# An antibody Fv against ribosomal protein eL30

We began with an antibody Fv sitting across a largely helical face of its target, the large ribosomal subunit protein eL30 of Yarrowia lipolytica. Every structure and binding effect here came from prediction, and none from the bench.

The target: MTAPKSKKSGDNVNAKLGLAIKSGKYTLGYKSTIKALRQGKAKLVIIAGNTPALRKSEIEYYAMLAKCTVHHFQGGNNELGTSCGRLFRVGAVTIMDAGDSDILTAELS

The starting design: VH: QVQLVQSGAEVKKPGASVKVSCKASGYTDDIYNIHWVRQAPGQGLEWMGYIMMLPGVAKYNEKFKGKATMTSDTSASTAYMELSSLRSDDTAVYYCAREDDETLAFEYWGQGTTVTVSS VL: DIVMTQSPSTLSASVGDRVTITCKASQSVYSYLAWYQQKPGKAPKLLISDASILQSGVPSRFSGSGSGTEFTLTISSLQPDDFATYFCQQLYGFPYTFGQGTKLEIK

The two are predicted to dock like this:
């Protein structure tokens, strides 16, 4: 009956991401994500569900080398943008410092 | 201005191999991909795969695994594609292309290399 | 594989005509769609990226529209230089796939 999508894992990820952005260090976008991964600054990468295959493949390769977790956000780049507090589409988010968020230790879905 | 210049036409017998080169110039960044696209005579375009020039890692269209091998020489800004165990239906023009960083579309194309396989 | 189906396969038109070429995807490719022009003996030339972005140096009579599964390339006033074969390409999923092509013949 009541859809848990608004009160469970989805809300959990959005809240954790929002707090990390307000209180931590991050970057948005594919190019800056690759740079952060190569520099060893990336702690977590989140990519939108509609990320094109080339960008996904590149991010996953560099994340593997950097031993950085890649989380596949269940929404598209519109929804990921909103979760980052932005009025524009966001295809990739890289967390470098989670600040007050437990996003780096939590189980995301 | 970015340019992709390919090696010249090749005529081969069945069973042979051929290695096509694609030299890139005009780039200011060493992080880019080179795609390979095939066009059989009178037919459409087929994507074969790409290679990340640095570090030289390739991803293949499954259709061409075992037929094509993609490599790179980053110091020479050159990508290579080798076709093995050539058959007459491998006769085609082979293009290299580079995607635009923002849109992924193939903005730059080599002039094409014609490979003809005949007995 | 994401199948890209172009229509028509061949199109005959006169100079000055407005022409439209359609490309359908077997599943959503969002806006990851490019259009190319190819003349005999030449490499393809990029016309439109991201479904609707006109590439630098491409005449403004070319335009693209669509998203998801249906896309169109429009030439608003056909010129003699425009007869060629046109291809769409999806850039969302591997393997990348092209439409089968539309040959535009000028009457």
């Amino acid at each position: 009956m009541t859809a848990p999508k608004s009160k469970k894992s989805g809300d959990n990820v959005n809240a954790k991401l929002g707090l990390a952005i307000k209180s931590g260090k991050y970057t948005l976008g594919y190019k800056s994500t690759i740079k952060a991964l190569r520099q060893g600054k990336a702690k977590l990468v989140i990519i939108a569900g509609n990320t094109p295959a080339l960008r996904k493949s590149e991010i996953e390769y560099y994340a593997m080398l950097a031993k950085c977790t890649v989380h596949h956000f269940q929404g598209g780049n519109n929804e990921l943008g909103t979760s980052c507090g932005r009025l524009f589409r966001v295809g990739a988010v890289t967390i470098m410092d989670a600040g007050d968020s437990d996003i780096l230790t939590a189980e995301l879905s | 201005q970015v340019q992709l210049v390919q090696s010249g036409a090749e005529v081969k017998k069945p069973g042979a191999s051929v290695k096509v080169s694609c030299k890139a110039s005009g780039y200011t960044d060493d992080i880019y991909n080179i795609h390979w696209v095939r066009q059989a005579p009178g037919q459409g375009l087929e994507w074969m795969g790409y290679i990340m020039m640095l570090p030289g890692v390739a991803k293949y269209n499954e259709k061409f695994k075992g037929k094509a091998t993609m490599t790179s020489d980053t110091s020479a800004s050159t990508a290579y594609m080798e076709l093995s165990s050539l058959r007459s239906d491998d006769t085609a023009v082979y293009y290299c292309a580079r995607e635009d960083d923002e849109t992924l579309a193939f903005e730059y194309w080599g002039q094409g290399t014609t490979v003809t396989v005949s007995s | 594989d994401i199948v890209m189906t172009q229509s028509p396969s061949t199109l005959s038109a006169s100079v000055g005509d407005r022409v439209t070429i359609t490309c359908k995807a077997s599943q959503s490719v969002y806006s990851y769609l490019a259009w190319y022009q190819q003349k005999p003996g030449k490499a393809p030339k990029l016309l439109i990226s991201d479904a609707s972005i006109l590439q630098s140096g491409v005449p403004s009579r070319f335009s693209g529209s669509g998203s998801g599964t249906e896309f169109t390339l429009t030439i608003s006033s056909l010129q003699p230089d425009d007869f060629a074969t046109y291809f769409c390409q999806q850039l969302y999923g591997f393997p990348y796939t092209f439409g089968q092509g539309t040959k535009l013949e000028i009457k």

Numbering ran sequentially along each chain, without an antibody scheme. The first and third heavy loops met the target's basic K31, R38 and R55, while the second covered target L54, Y61 and Y62. Light-chain aromatics lay along target N50 to L54. Each variant was built on the best design so far, the template, and compared with it.

## Light Y32L

Light Y32 rested against target P52. The predicted binding call for Y32L was a probable loss, so the template stayed. Leucine still touched P52, but light Y92 lost target N50. Perhaps a flat ring suited this proline-containing loop better.

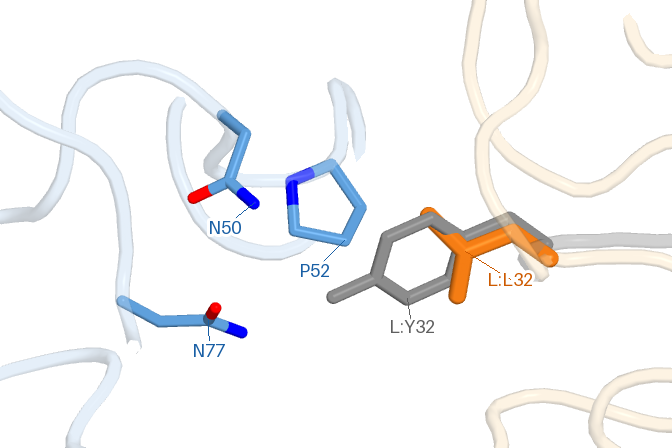
Light Y32L beside target N50, P52 and N77, with the old side chain gray, the new one orange and the target's residues blue. In every panel, a dashed line is a polar contact in that particular model; the discussion ignores those that don't recur across predictions.

## Heavy P55F/E107V

Heavy P55 touched target Y61, while heavy E107 had no steady partner. Following P55F/E107V, predicted affinity increased, and this became the template. Phenylalanine spread across target Y61, Y62 and L65, and heavy D30 gained a salt bridge to target R38. Fuller hydrophobic coverage may have helped, though V107, also without a partner, could not be discounted.

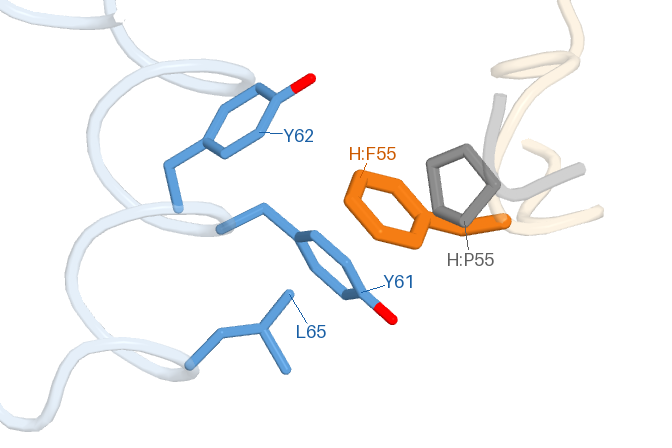
Heavy P55F with target Y61, Y62 and L65.

## Heavy I31D and light Y92G

Heavy I31 leaned on target R38; light Y92 covered target N50 and P52 and made a backbone hydrogen bond to A53. With I31D and Y92G introduced, computed affinity fell. Aspartate formed a salt bridge with R38, but glycine only grazed A53. Losing the ring plausibly outweighed the new charge pair.

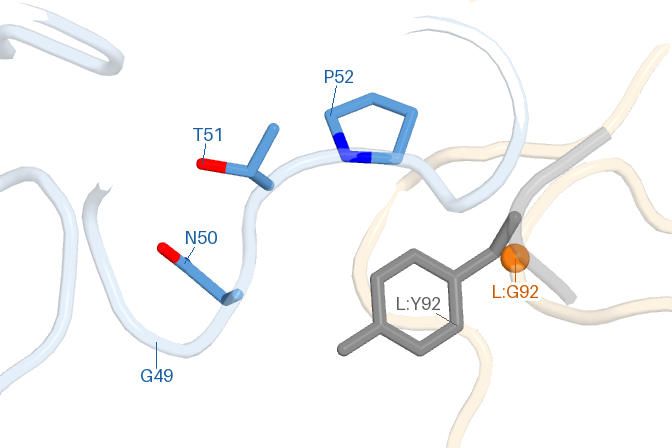
Light Y92G with target G49 through P52.

## Heavy D100N

Heavy D100 had no lasting contact with the target. The modelled binding call for D100N was no change, and the template stood. Asparagine found no partner either, suggesting that this charge mattered little.

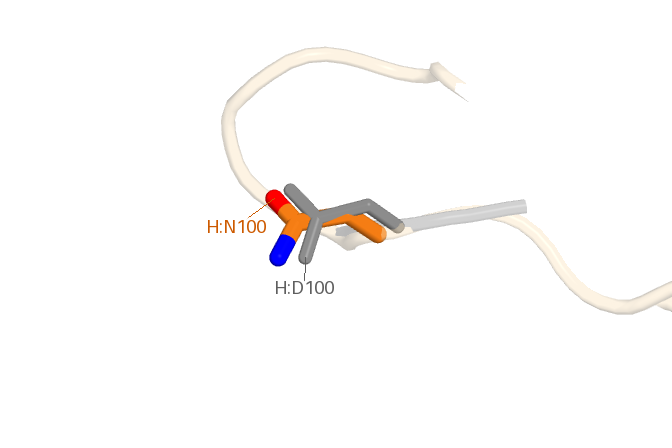
Heavy D100N, with no target residue near enough to draw.

## Heavy E99D/L104G and light F94E/Y96L

Heavy E99 touched target L54 near the like-charged E58, and heavy L104 met target P52 and R55. Light F94 covered target A53 and L54, the latter just brushed by light Y96. After all four substitutions, predicted affinity increased slightly, and they were carried forward. Light E94 and L96 both contacted target L54, while heavy D99 and G104 largely withdrew. Heavy D29 and I31 engaged target K31. Eased repulsion or repacking could have contributed, but no substitution was isolated.

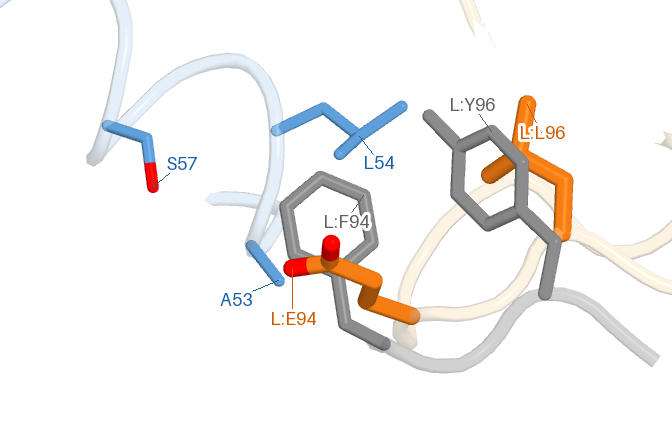
Light F94E/Y96L with target A53, L54 and S57.

## Heavy F55P and light E94L

Heavy F55 spanned target Y61, Y62 and L65, and light E94 touched target L54. With F55P and E94L introduced, expected affinity held steady, and the template remained. Proline kept the tyrosines but lost L65, while leucine added target A53. The effects may have cancelled, or both been small.

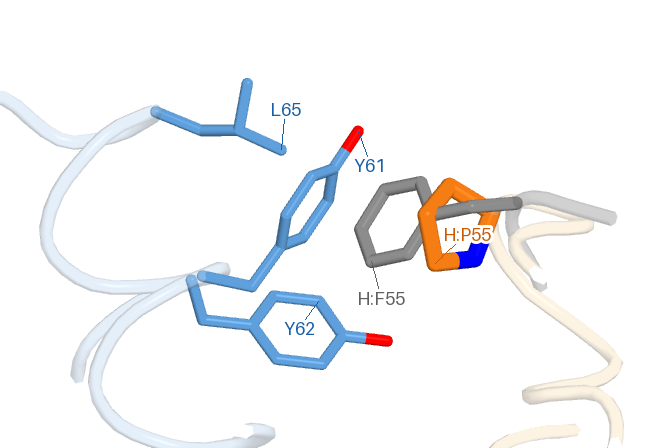
Heavy F55P with target Y61, Y62 and L65.

## Heavy I31F

Heavy I31 now nestled against target K31 and I34, with a backbone hydrogen bond to K31. The predicted call for I31F was a probable loss of binding. The ring contacted target I34 and R38, and K31 lost both that bond and its salt bridge to heavy D29. The extra bulk may have shifted the loop.

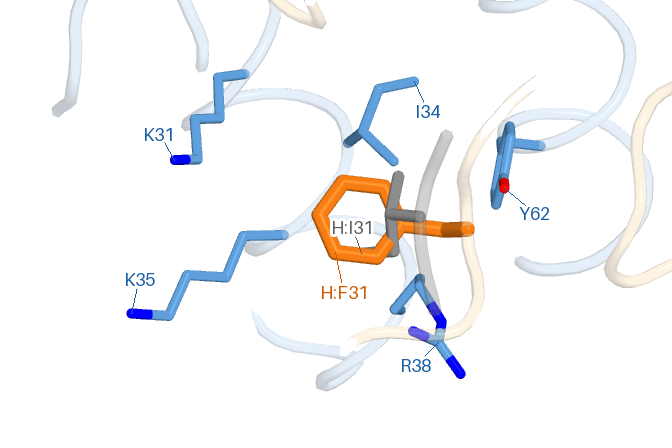
Heavy I31F with target K31, I34 and R38.

## Heavy D30Y/K59S

Heavy D30 paired with target R38, and heavy K59 lay along target L54 and S57. Following D30Y/K59S, modelled affinity decreased relative to the template. Neither replacement held a steady contact, and heavy D29 and I31 let go of target K31. Either substitution could have been responsible.

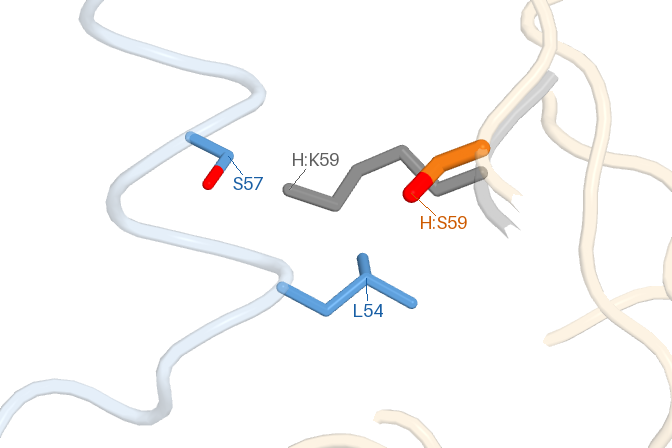
Heavy K59S with target L54 and S57.

## Heavy K59S and light Y92Q

The template still had heavy K59 against target L54 and S57, and light Y92 over target N50, T51 and P52. With K59S and Y92Q introduced, predicted affinity fell. Serine again lacked a partner, and glutamine kept only the backbone bond to target A53. Lost side-chain packing at either site was the likely cost.

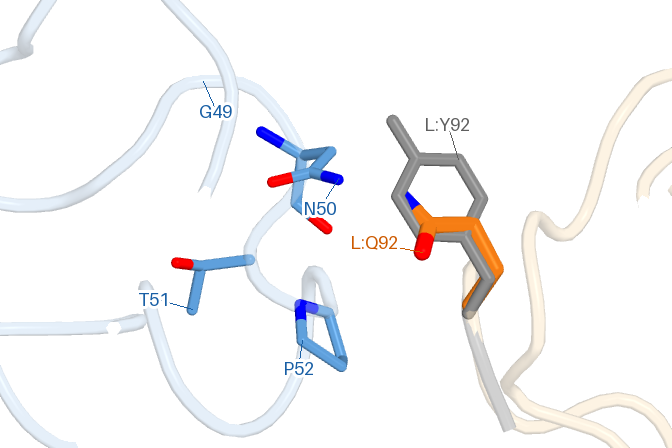
Light Y92Q with target G49 through P52.

## Heavy F55V

Heavy F55 covered target Y61, Y62 and L65. The computed binding call for F55V was a slight gain, making this the template. Valine kept the tyrosines without L65, and heavy Y50 gained a hydrogen bond to target E58. Reaching L65 was apparently dispensable, and the smaller residue may have let the loop settle differently.

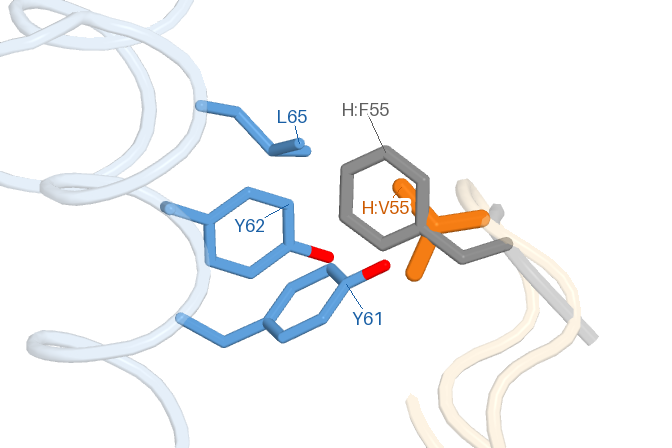
Heavy F55V with target Y61, Y62 and L65.

## Heavy Y50R/D101E and light Y30V/S31D

Heavy Y50 met target L54 and E58, and heavy D101 held target K31 and R55. Light Y30 touched target N50, and light S31 hydrogen-bonded to target R89. After these substitutions, predicted affinity was maintained, and none was kept. Heavy E101 preserved the K31 salt bridge and light D31 formed one with R89, but heavy R50 left E58 and light V30 scarcely reached N50. Gains and losses may have balanced.

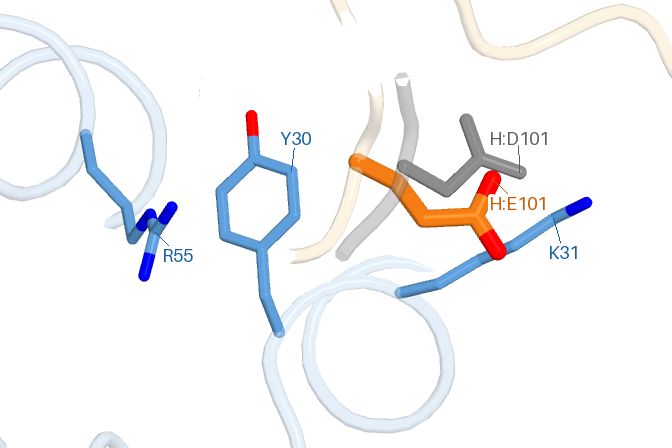
Heavy D101E with target Y30, K31 and R55.

## Heavy L54E/V55F

Heavy L54 sat against target R38 and Y62, and heavy V55 against target Y61 and Y62. With L54E/V55F introduced, modelled affinity held steady, leaving the template in place. Glutamate added a salt bridge to R38 and a hydrogen bond to Y62, and phenylalanine reached target L65. Hydrogen bonds lost by heavy I31 and Y50 possibly offset these.

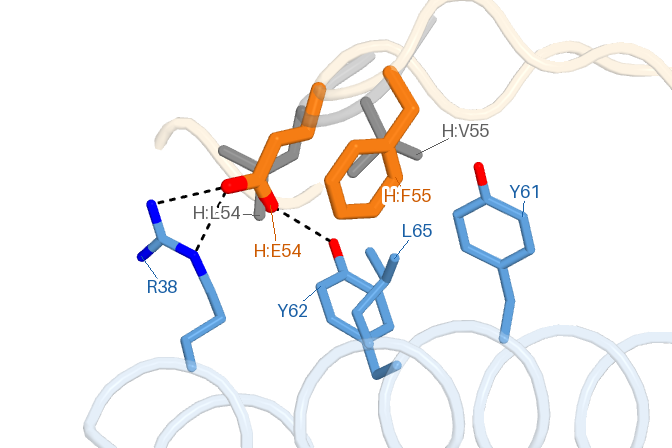
Heavy L54E/V55F with target R38, Y61, Y62 and L65.

## Heavy I31F/L54E/V55F/D101E

That same pair was joined by substitutions at heavy I31, which touched target K31, I34 and K35, and heavy D101, which held target K31 and R55. The predicted binding call was no change, and the template stayed. Heavy E54 and F55 repeated their contacts, while heavy positions 29, 30 and 101 lost their salt bridges. The contacts did not clearly explain why this cost so little.

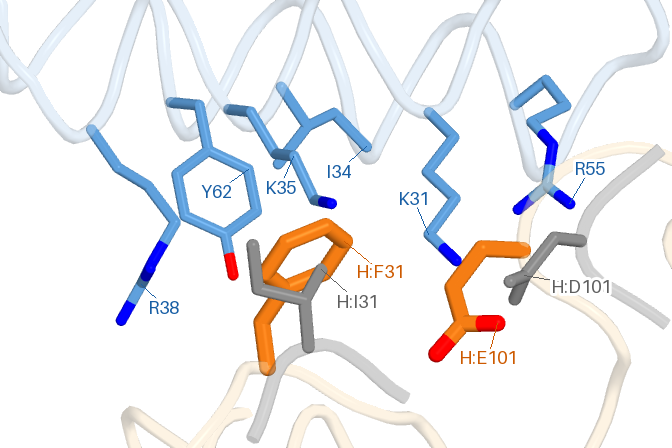
Heavy I31F/D101E with target K31, I34, K35, R38 and R55.

## Light G93W

Light G93 only skimmed target A53. Following G93W, computed affinity decreased slightly. Tryptophan pressed against A53, but heavy W47, Y50 and K59 lost interactions with target L54, E58 and S57, respectively. The large ring may have nudged the target away from them.

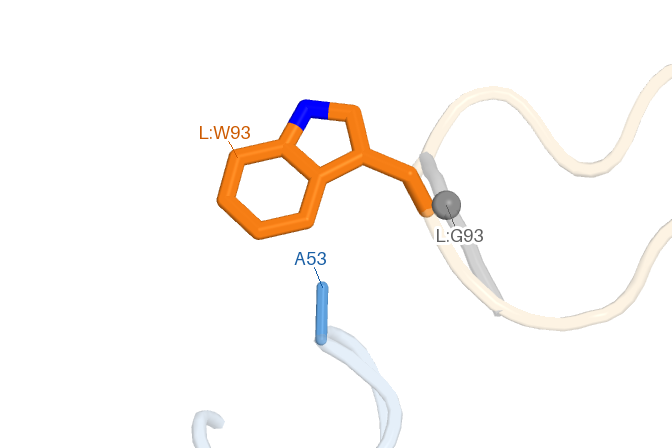
Light G93W with target A53.

## Heavy L54R/V55L/A105S and light Y92G

Heavy L54 and V55 together covered target R38, Y61 and Y62, heavy A105 had no steady partner, and light Y92 lay over target N50 and P52. With all four replaced, predicted affinity fell sharply. Heavy R54 put a positive charge beside R38, and light G92 retained only its backbone bond to target A53. Heavy L55 reached target L65, and heavy S105 stayed unengaged. Repulsion and the missing ring were plausible causes, though inseparable here.

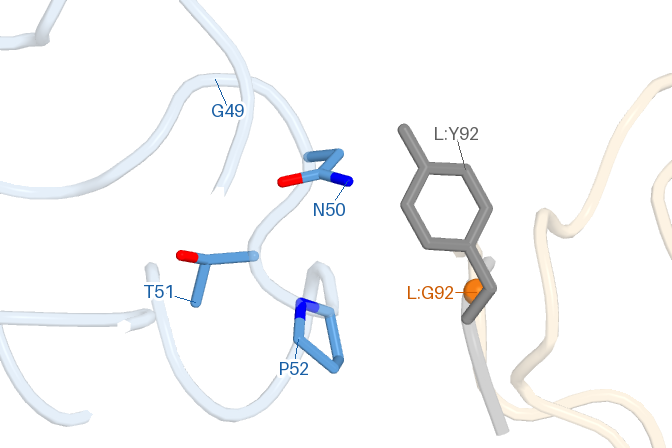
Light Y92G beside target N50, T51 and P52.

## Light Y30F

Light Y30 rested on target N50. The expected binding call for Y30F was no change, so tyrosine stayed. Phenylalanine made the same contact, suggesting that the hydroxyl added little.

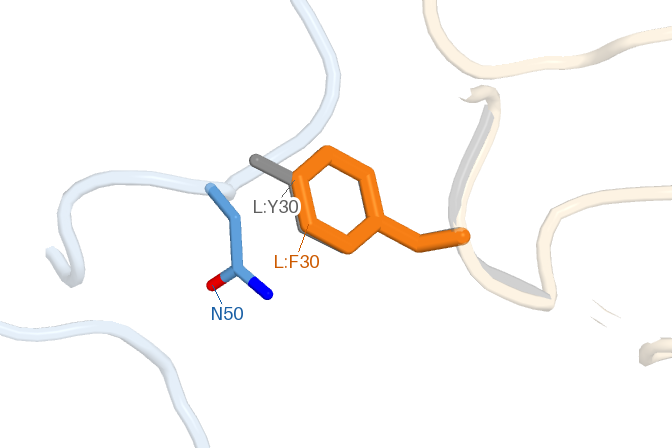
Light Y30F with target N50.

## What the predictions favored

The best design overall carried heavy P55V/E99D/L104G/E107V and light F94E/Y96L. It was predicted to bind far better than the start, with a confidently modelled interface.

Its sequence: VH: QVQLVQSGAEVKKPGASVKVSCKASGYTDDIYNIHWVRQAPGQGLEWMGYIMMLVGVAKYNEKFKGKATMTSDTSASTAYMELSSLRSDDTAVYYCARDDDETGAFVYWGQGTTVTVSS VL: DIVMTQSPSTLSASVGDRVTITCKASQSVYSYLAWYQQKPGKAPKLLISDASILQSGVPSRFSGSGSGTEFTLTISSLQPDDFATYFCQQLYGEPLTFGQGTKLEIK

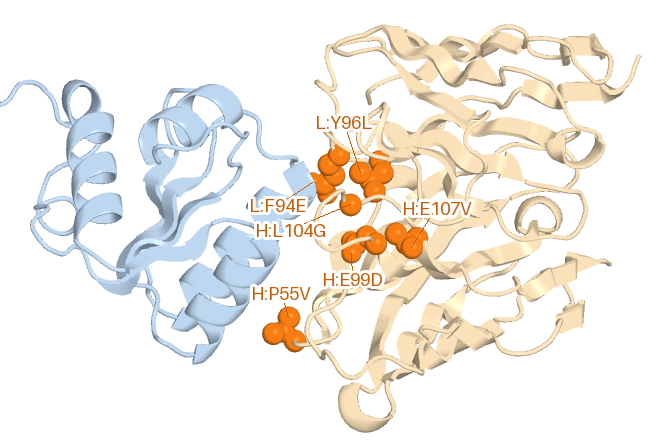
The final complex, with the target pale blue, the binder pale orange and side chains that differ from the start as orange spheres.

So what did this target want? Opposite its basic K31, R38 and R55, the predictions favored a design with acids at heavy 29, 30, 99 and 101, although further salt bridges brought no evident gain. Isoleucine was probably preferable to phenylalanine at heavy 31.

Target Y61 and Y62 suited hydrophobic side chains at heavy 52, 55 and 57, with valine slightly ahead of phenylalanine at 55. Target L54 was surrounded by heavy W47 and Y50 and light E94 and L96, while heavy N33 and Y50 supplied hydrogen bonds to target E58. Along target N50 to P52, the predictions favored aromatic rings at light 92 and probably light 32, and either tyrosine or phenylalanine served at light 30.

They argued mildly against tryptophan at light 93. They also disfavored variants that gave up light Y92, heavy K59 or heavy D30, or put arginine at heavy 54 beside target R38, though each of those warnings came from substitutions made in combination.